Changing a nanobody's interface with a PUA-like domain

The starting design was a 125-residue nanobody that sat against its target using all three CDRs and part of its framework. The target was an rRNA small subunit methyltransferase F RNA-binding PUA-like domain-containing protein from Thermococci, possibly just one domain of it. All structures and outcomes here were computed, and none was measured in an experiment.

Target sequence: MDVRELLIEQYGYAPDDLVLEVRGKRIYAYKPCELKEEGHEGIYIGAIEKDGIRLTIEGAFIIGPKAEKNVIELDDEKARAWMSGKDVEVGVKGNAWVILKWRNFWLGGGKLVDGVVKNYVPKERRLVL

Starting nanobody: EVQLVESGGGLVQPGGSLRLSCAASGVTFGPILAGWFRQAPGKGREFVATHGYVGGSSRTNYADSVKGRFTISRDNAGNSVYLQMNSLRAEDTAVYYCLFLVRDGSDPDEQYFYWGQGTQVTVSS

This is the structural model for those sequences.
Amino acid sequence: MDVRELLIEQYGYAPDDLVLEVRGKRIYAYKPCELKEEGHEGIYIGAIEKDGIRLTIEGAFIIGPKAEKNVIELDDEKARAWMSGKDVEVGVKGNAWVILKWRNFWLGGGKLVDGVVKNYVPKERRLVL
Amino acid sequence: EVQLVESGGGLVQPGGSLRLSCAASGVTFGPILAGWFRQAPGKGREFVATHGYVGGSSRTNYADSVKGRFTISRDNAGNSVYLQMNSLRAEDTAVYYCLFLVRDGSDPDEQYFYWGQGTQVTVSS
């Protein structure tokens, strides 16, 4: 099972310019030409879950610009709600890990369940607006 | 415990300039996404500018109403973000809030958005 093939299947793109390494369920990315004697661990870009790949903010920033599917665009109201830790209703049916996009920024990954993208921020850490 | 402190607001005449600062403390890494929002009296909080990384490169975005007048920038060495506001207009009057995405602890799956407390900008003759 190749993590590049999983990313392409789920999001339509895997980064060609990065080395991808899986440690447990977590996916790390490296820039091979920039690695020096610094002891870098790579960039944590996502995790392999039972129902697909969940992307981190870094993963969504790297993959989102060239992703061909499973990208949900949020308007200002929904993006504010998402960044405040709330689930957001969207007009897309389905059940998948997705990338959230807002005004040329990628806000990370979320779980789409029956027209709602579930937020992963614990309730005790959500901001009050 | 992440804390964000905005500064640099104040009273300015139309056509004037202000530079807002937002300093973060309690962060382990610099913000991946940082930005500014504003809230005028009786209105909802509205997007102004954001700075983030795309494919390892920085990218900025601006609301149409501020393009060409406002510039977001970031301190490479610290956890500060700035908003240079030029050619200010009465309609720019608002409380300005900064936004950071930060890692809050040693768990790489724990990433949260944080808002500052706000700084007042008043554009009036």

Numbering runs sequentially along each chain, not by an antibody scheme. The nanobody's CDR1, CDR2 and framework covered a hydrophobic surface that included target Ile57, Phe61, Trp102 and Phe105. CDR3 added salt bridges: Arg103 to target Glu58, Asp104 to target Arg125, and Asp109 to target Arg26 and Arg54. Each round made changes to the reference, meaning the best design so far, and was compared with it. Changed residues always belong to the nanobody.

Round 1. Tyr53→Phe with Gln111→Lys ranked far worse than the starting design. Tyr53 had only grazed target Phe61, whereas Gln111 had hydrogen-bonded to target Glu58 and the backbone of Ile57. Burying a charge beside that isoleucine may have been costly, but the variant had no reliable pose to check.

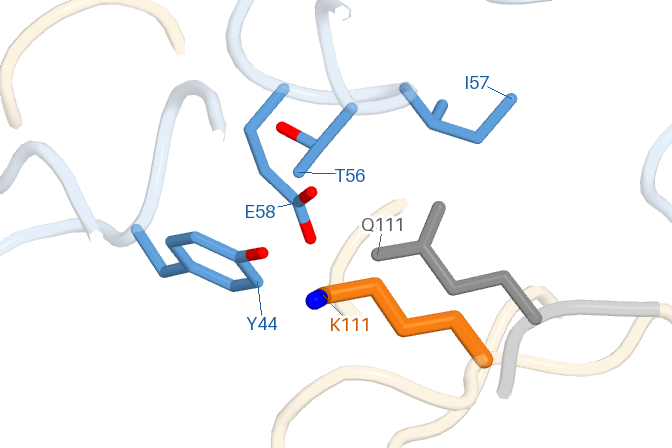
Gln111→Lys near target Tyr44, Thr56, Ile57 and Glu58, with the old side chain gray, the new one orange and target residues blue. Throughout, dashed lines are the polar contacts of just the one model drawn; the text counts only contacts that most of the models share.

Round 2. Gly52→Asp and Gly56→Ala, both in CDR2, produced a far worse ranking. Gly52 had brushed target Phe61 and Phe105, while Gly56 had no lasting contact. The variant could not be placed with confidence. A carboxylate beside aromatic rings is a plausible culprit, though losing either glycine could also have strained the loop.

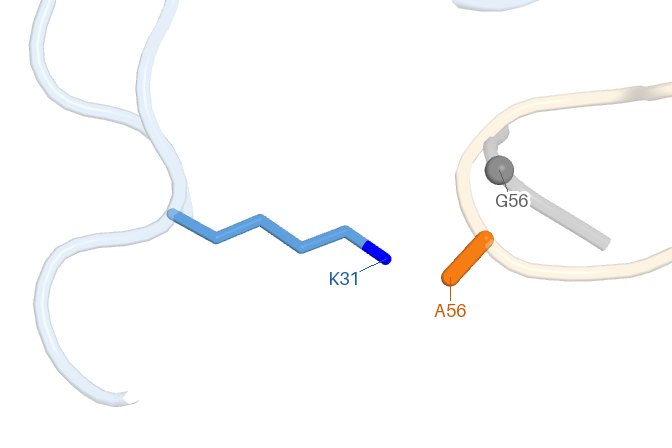
Gly56→Ala and target Lys31, with the variant laid onto the earlier pose.

Round 3. With Arg103→Gln and Asp109→Thr, the design ranked far worse. Neutral side chains could not reproduce the salt bridges from Arg103 to target Glu58 or from Asp109 to target Arg26 and Arg54. No dependable pose emerged, suggesting that at least one of these charges helped locate CDR3.

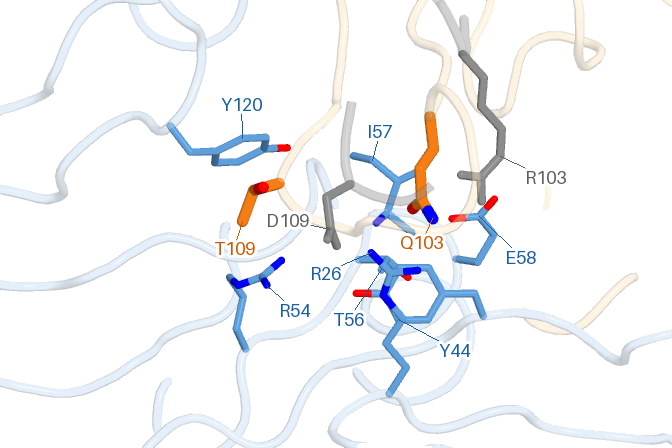
Arg103→Gln and Asp109→Thr overlaid on the earlier pose, near target Arg26, Tyr44, Arg54 and Glu58.

Round 4. Ile32→Val plus Tyr53→Phe ranked about the same, so the starting design remained the reference. The shorter Val32 still rested on target Ile57 and Phe61 but no longer on Glu58, and Phe53 skimmed target Phe61 as tyrosine had. Binder Gln111 lost its hydrogen bonds without an evident net penalty. Tolerance of Phe53 here points to the lysine as the likelier problem in round 1.

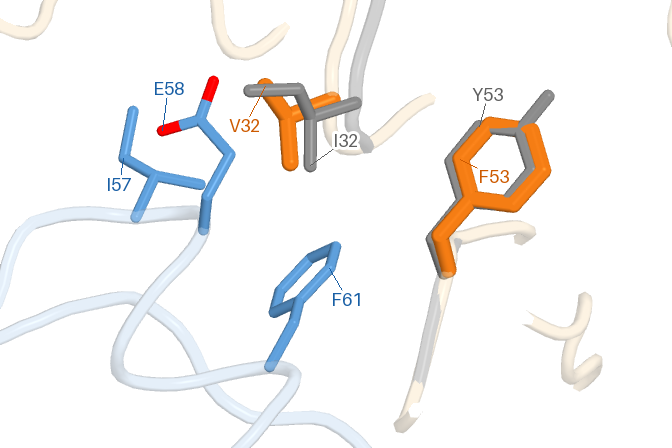
Ile32→Val and Tyr53→Phe beside target Ile57, Glu58 and Phe61.

Round 5. Pro108→Val and Tyr112→Glu together ranked far worse. Pro108 had leaned on target Arg26 and Tyr44, and Tyr112 had covered target Val121, Pro122 and Arg125. Glutamate might suit a nearby arginine but probably could not replace the ring's packing. The new pose was too uncertain to tell.

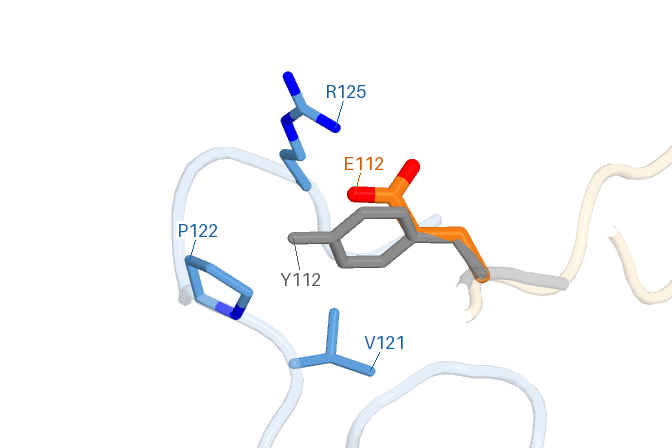
Tyr112→Glu overlaid on the earlier pose, with target Val121, Pro122 and Arg125.

Round 6. Ile32→Leu with Gly55→Leu ranked better and became the reference. Position 32 kept its contact with target Glu58 but let go of Ile57 and Phe61. Where glycine had held nothing consistently, Leu55 reached target Leu18, Ile43 and Ile62. Covering that aliphatic patch is an attractive explanation, although neither change was tested alone.

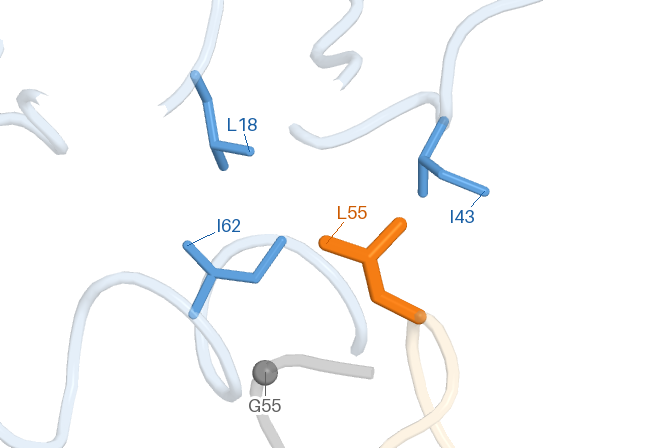
Gly55→Leu among target Leu18, Ile43 and Ile62, with the old binder laid onto the new pose.

Round 7. After Val54→Gln and Pro108→Tyr, the design ranked better, and both changes were carried forward. Gln54 kept valine's contact with target Phe61, extended to Phe105 and Trp106, and hydrogen-bonded to the latter's backbone. Tyr108 traded proline's packing for a glancing contact with target Arg26. The contacts suggest that glutamine helped, being long enough to lie along the rings and offer its amide to the main chain.

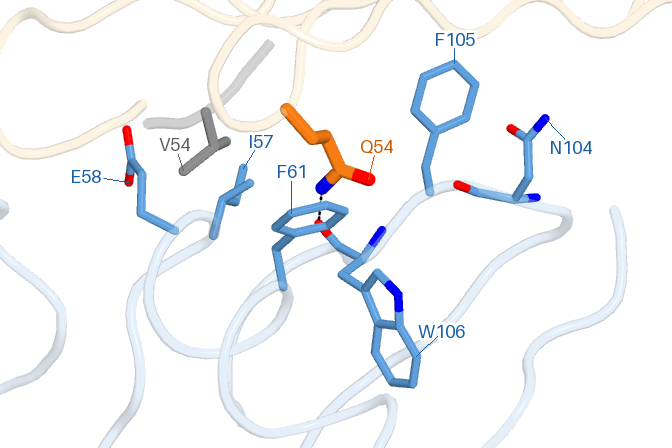
Val54→Gln with target Phe61, Phe105, Trp106 and their neighbours.

Round 8. The pair Gln111→Tyr and Phe113→Ile ranked worse. Tyr111 lay against target Ile57 and Val121 but lacked the hydrogen bond to Glu58. Ile113 retained target Met83 and also reached Val121, which binder Tyr112 no longer contacted. The new side chains may simply have displaced useful packing.

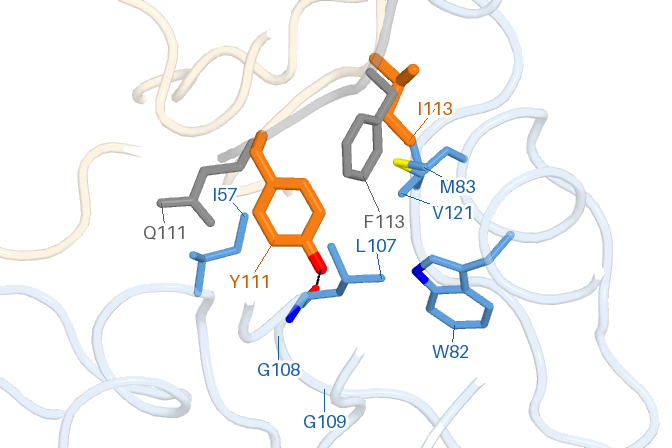
Gln111→Tyr and Phe113→Ile around target Ile57, Met83, Leu107 and Val121.

Round 9. Combining Gly52→Met with Leu55→Tyr gave a far worse ranking. Met52 replaced a faint contact at target Phe105 with packing against Ile57 and Phe61, while position 55 exchanged target Phe61 for Ile43 and kept Ile62. Binder Arg59 came away from target Asn104 and Phe105, and binder Phe47 from target Asp76. The extra bulk may have wedged this face apart.

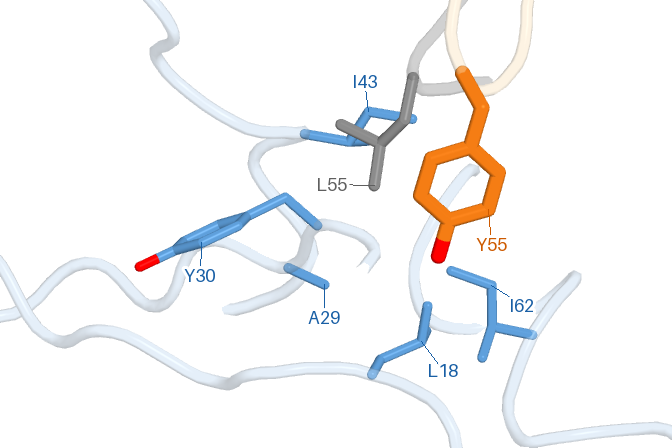
Leu55→Tyr near target Leu18, Ile43 and Ile62, with the old binder laid onto the new pose.

Round 10. Leu55→Lys and Asp107→Tyr ranked far worse. Leu55 had nestled against target Phe61 and Ile62, and Asp107 had just reached target Arg26. Putting a charge on hydrophobic surface and removing an acid near arginine could both have hurt, but no trustworthy pose was available.

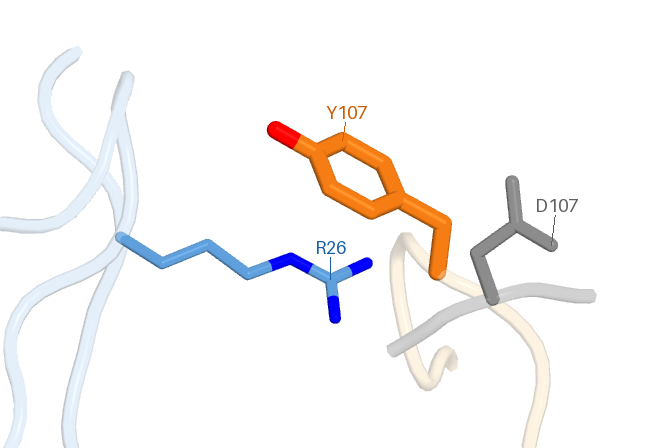
Asp107→Tyr and target Arg26, with the variant laid onto the earlier pose.

Round 11. The variant carrying Asp104→Phe and Tyr108→Ser ranked far worse. Its placement was unresolved. Asp104 had formed a salt bridge with target Arg125, while Tyr108 had hardly met target Arg26, so swapping the acid for a bulky ring seems the likelier cause.

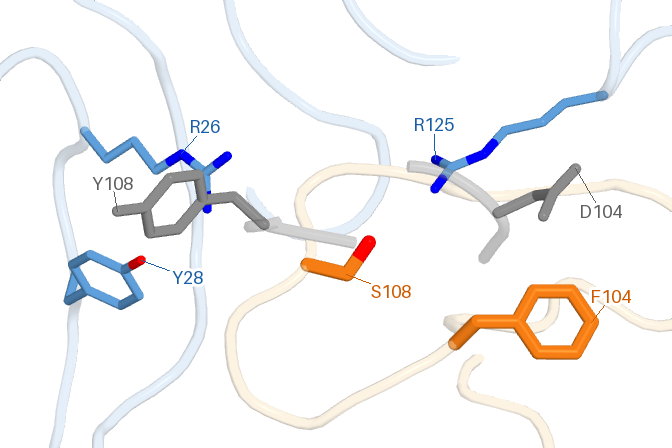
Asp104→Phe and Tyr108→Ser with target Arg26, Tyr28 and Arg125.

Round 12. Arg103→Tyr with Asp109→Arg ranked far worse. Tyrosine could not supply the salt bridge to target Glu58, and position 109, then only lightly touching target Arg26 and Tyr44, now brought a like charge toward that arginine. As in round 3, altering both charges left no convincing pose, and their contributions could not be separated.

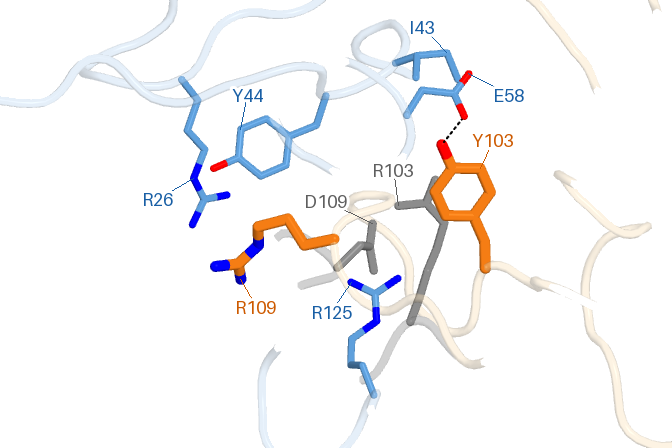
Arg103→Tyr and Asp109→Arg near target Arg26, Tyr44 and Glu58.

Round 13. Leu101→Phe and Asp107→Ile left the design ranking far worse. Leu101 had fitted against target Ile57, where a rigid ring may have been too large. The acid near target Arg26 was also removed, as in round 10. With the pose undetermined, either explanation remained open.

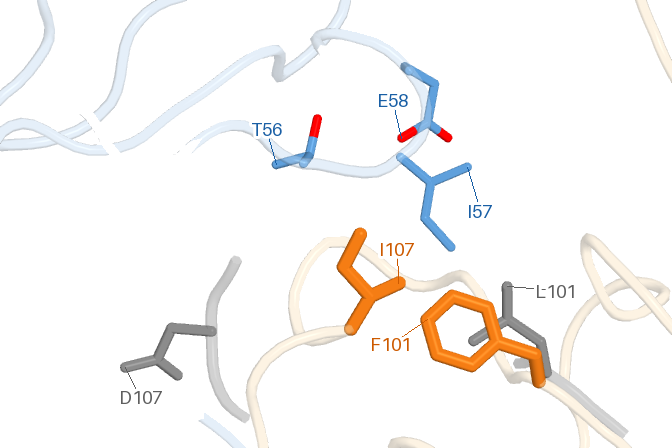
Leu101→Phe and Asp107→Ile overlaid on the earlier pose, with target Thr56, Ile57 and Glu58.

Round 14. With Leu33→Glu and Tyr108→Asn, the nanobody ranked worse. Glu33 kept target Phe105 and added Phe61, while position 108 moved from the edge of target Arg26 onto Tyr44. However, the whole binder shifted, and its Phe37 lost target Arg80 and Met83. An acid probably suited the aromatic patch less well than leucine, despite the added contact.

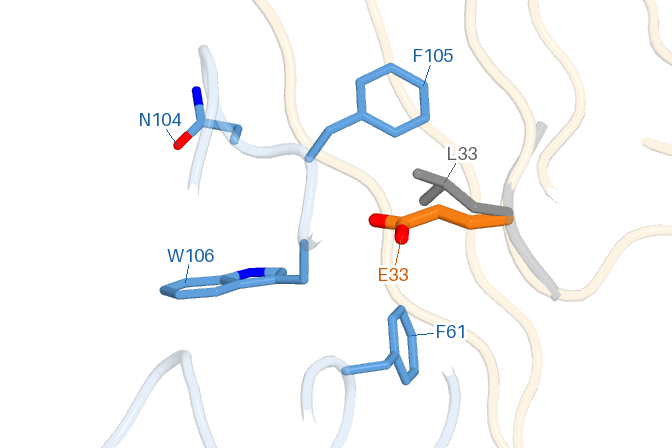
Leu33→Glu beside target Phe61 and Phe105, with the old binder laid onto the new pose.

Round 15. Gly52→Met plus Tyr114→Glu ranked worse. Met52 settled on target Phe105, which glycine had scarcely reached, but binder Leu33 lost that ring. Glu114 gave up tyrosine's hydrogen bond to target Arg125 and found no stable partner despite its complementary charge. Either loss could have contributed.

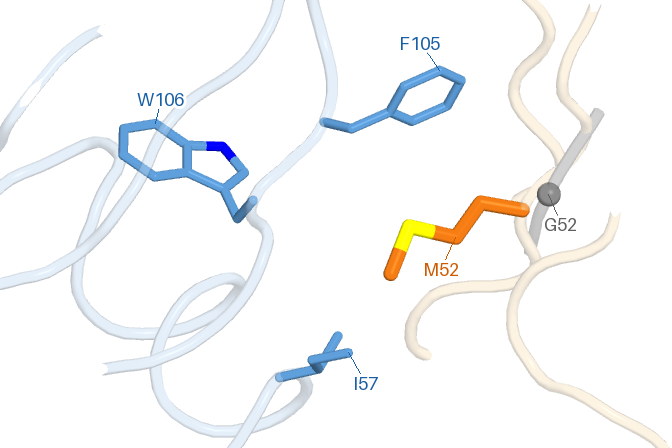
Gly52→Met with target Ile57, Phe105 and Trp106.

Round 16. Tyr108→Pro and Gln111→Thr ranked better, giving a new reference. The restored proline rested on target Tyr44 again, hinting that tyrosine had been a passenger in round 7. Thr111 left target Ile57 and Glu58 and instead hydrogen-bonded through its own backbone to target Tyr120. A stiffer loop with a shorter side chain at 111 may have seated better.

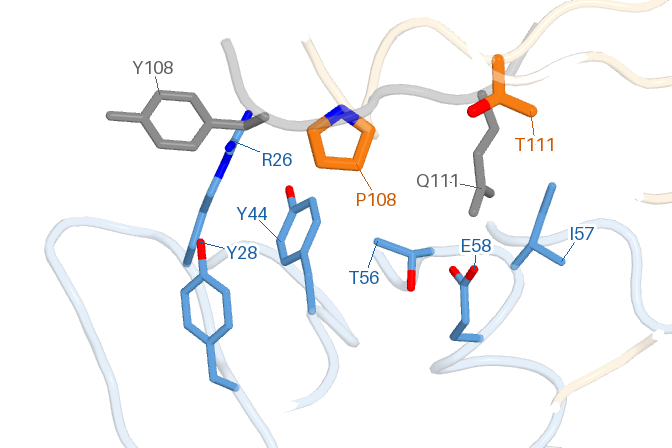
Tyr108→Pro and Gln111→Thr near target Arg26, Tyr44, Ile57 and Glu58.

Round 17. Introducing Leu33→Trp and Tyr114→Trp made the ranking far worse. Trp33 added target Phe61 to the existing Phe105 contact, but binder Gln54 lost its hydrogen bond to the backbone of target Trp106, possibly through crowding. Trp114 preserved neither tyrosine's hydrogen bond nor its packing with target Arg125.

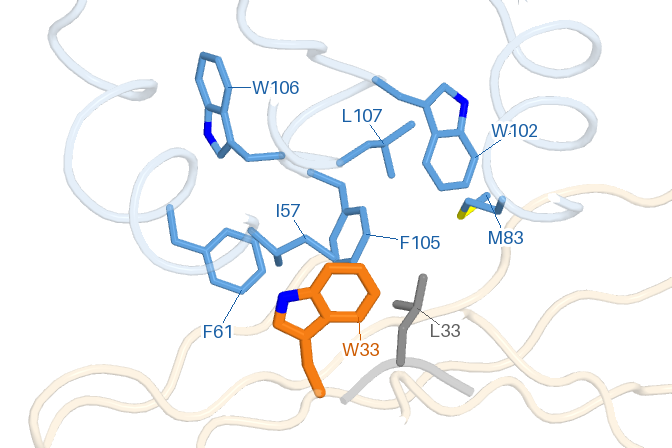
Leu33→Trp among target Phe61, Trp102, Phe105 and Trp106.

Round 18. Pro108→Leu with Tyr112→Thr ranked far worse. Leu108 lost hold of target Tyr44. Thr112 hydrogen-bonded to target Arg125 but no longer covered Val121 and Pro122. The pose moved, and binder Leu55, Arg59 and Tyr114 also lost contacts, suggesting that these CDR3 changes disturbed the wider interface.

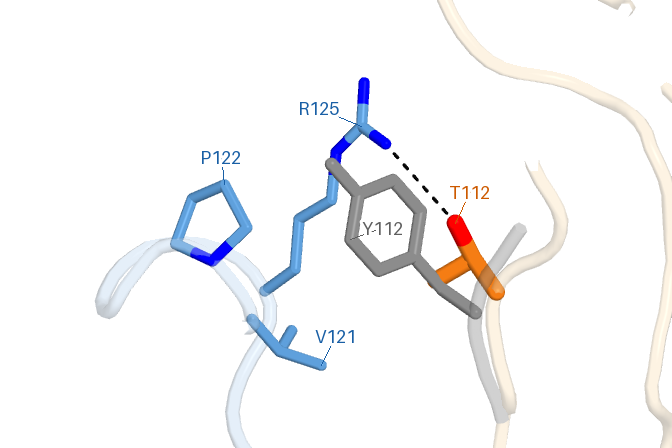
Tyr112→Thr beside target Val121, Pro122 and Arg125.

The best design came from round 16 and carried Ile32→Leu, Val54→Gln, Gly55→Leu and Gln111→Thr. It ranked far better than the start, and its interface was predicted with confidence.

Final nanobody: EVQLVESGGGLVQPGGSLRLSCAASGVTFGPLLAGWFRQAPGKGREFVATHGYQLGSSRTNYADSVKGRFTISRDNAGNSVYLQMNSLRAEDTAVYYCLFLVRDGSDPDETYFYWGQGTQVTVSS

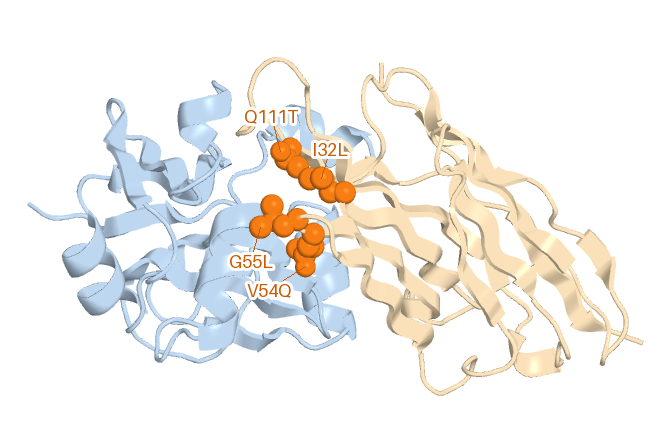
The final complex, with the target pale blue, the binder pale orange and side chains that differ from the start as orange spheres.

Against this target, the predictions favor moderately sized, uncharged side chains over the hydrophobic face: leucine at 33 on target Phe105, at 101 on target Ile57, and at 55 on target Ile43, Phe61 and Ile62. Glutamine at 54 adds a bond to the backbone of target Trp106, while framework Phe37 and Phe47, never varied, cover target Trp102.

In CDR3, they favor Arg103 opposite target Glu58, Asp107 and Asp109 toward the target's Arg26 and Arg54 patch, and keeping Asp104, although its salt bridge was absent from the final interface. They also favor proline at 108 against target Tyr44, threonine at 111, and tyrosines at 112 and 114 around target Arg125.

Because changes came in pairs, these individual preferences are inferences. With that caveat, the predictions argue against putting charges on the hydrophobic face, enlarging Gly52, replacing the interface leucines with aromatic rings, or removing CDR3's complementary charges. A larger side chain often gained contacts of its own while its neighbours lost theirs, so each change needs judging across the whole interface.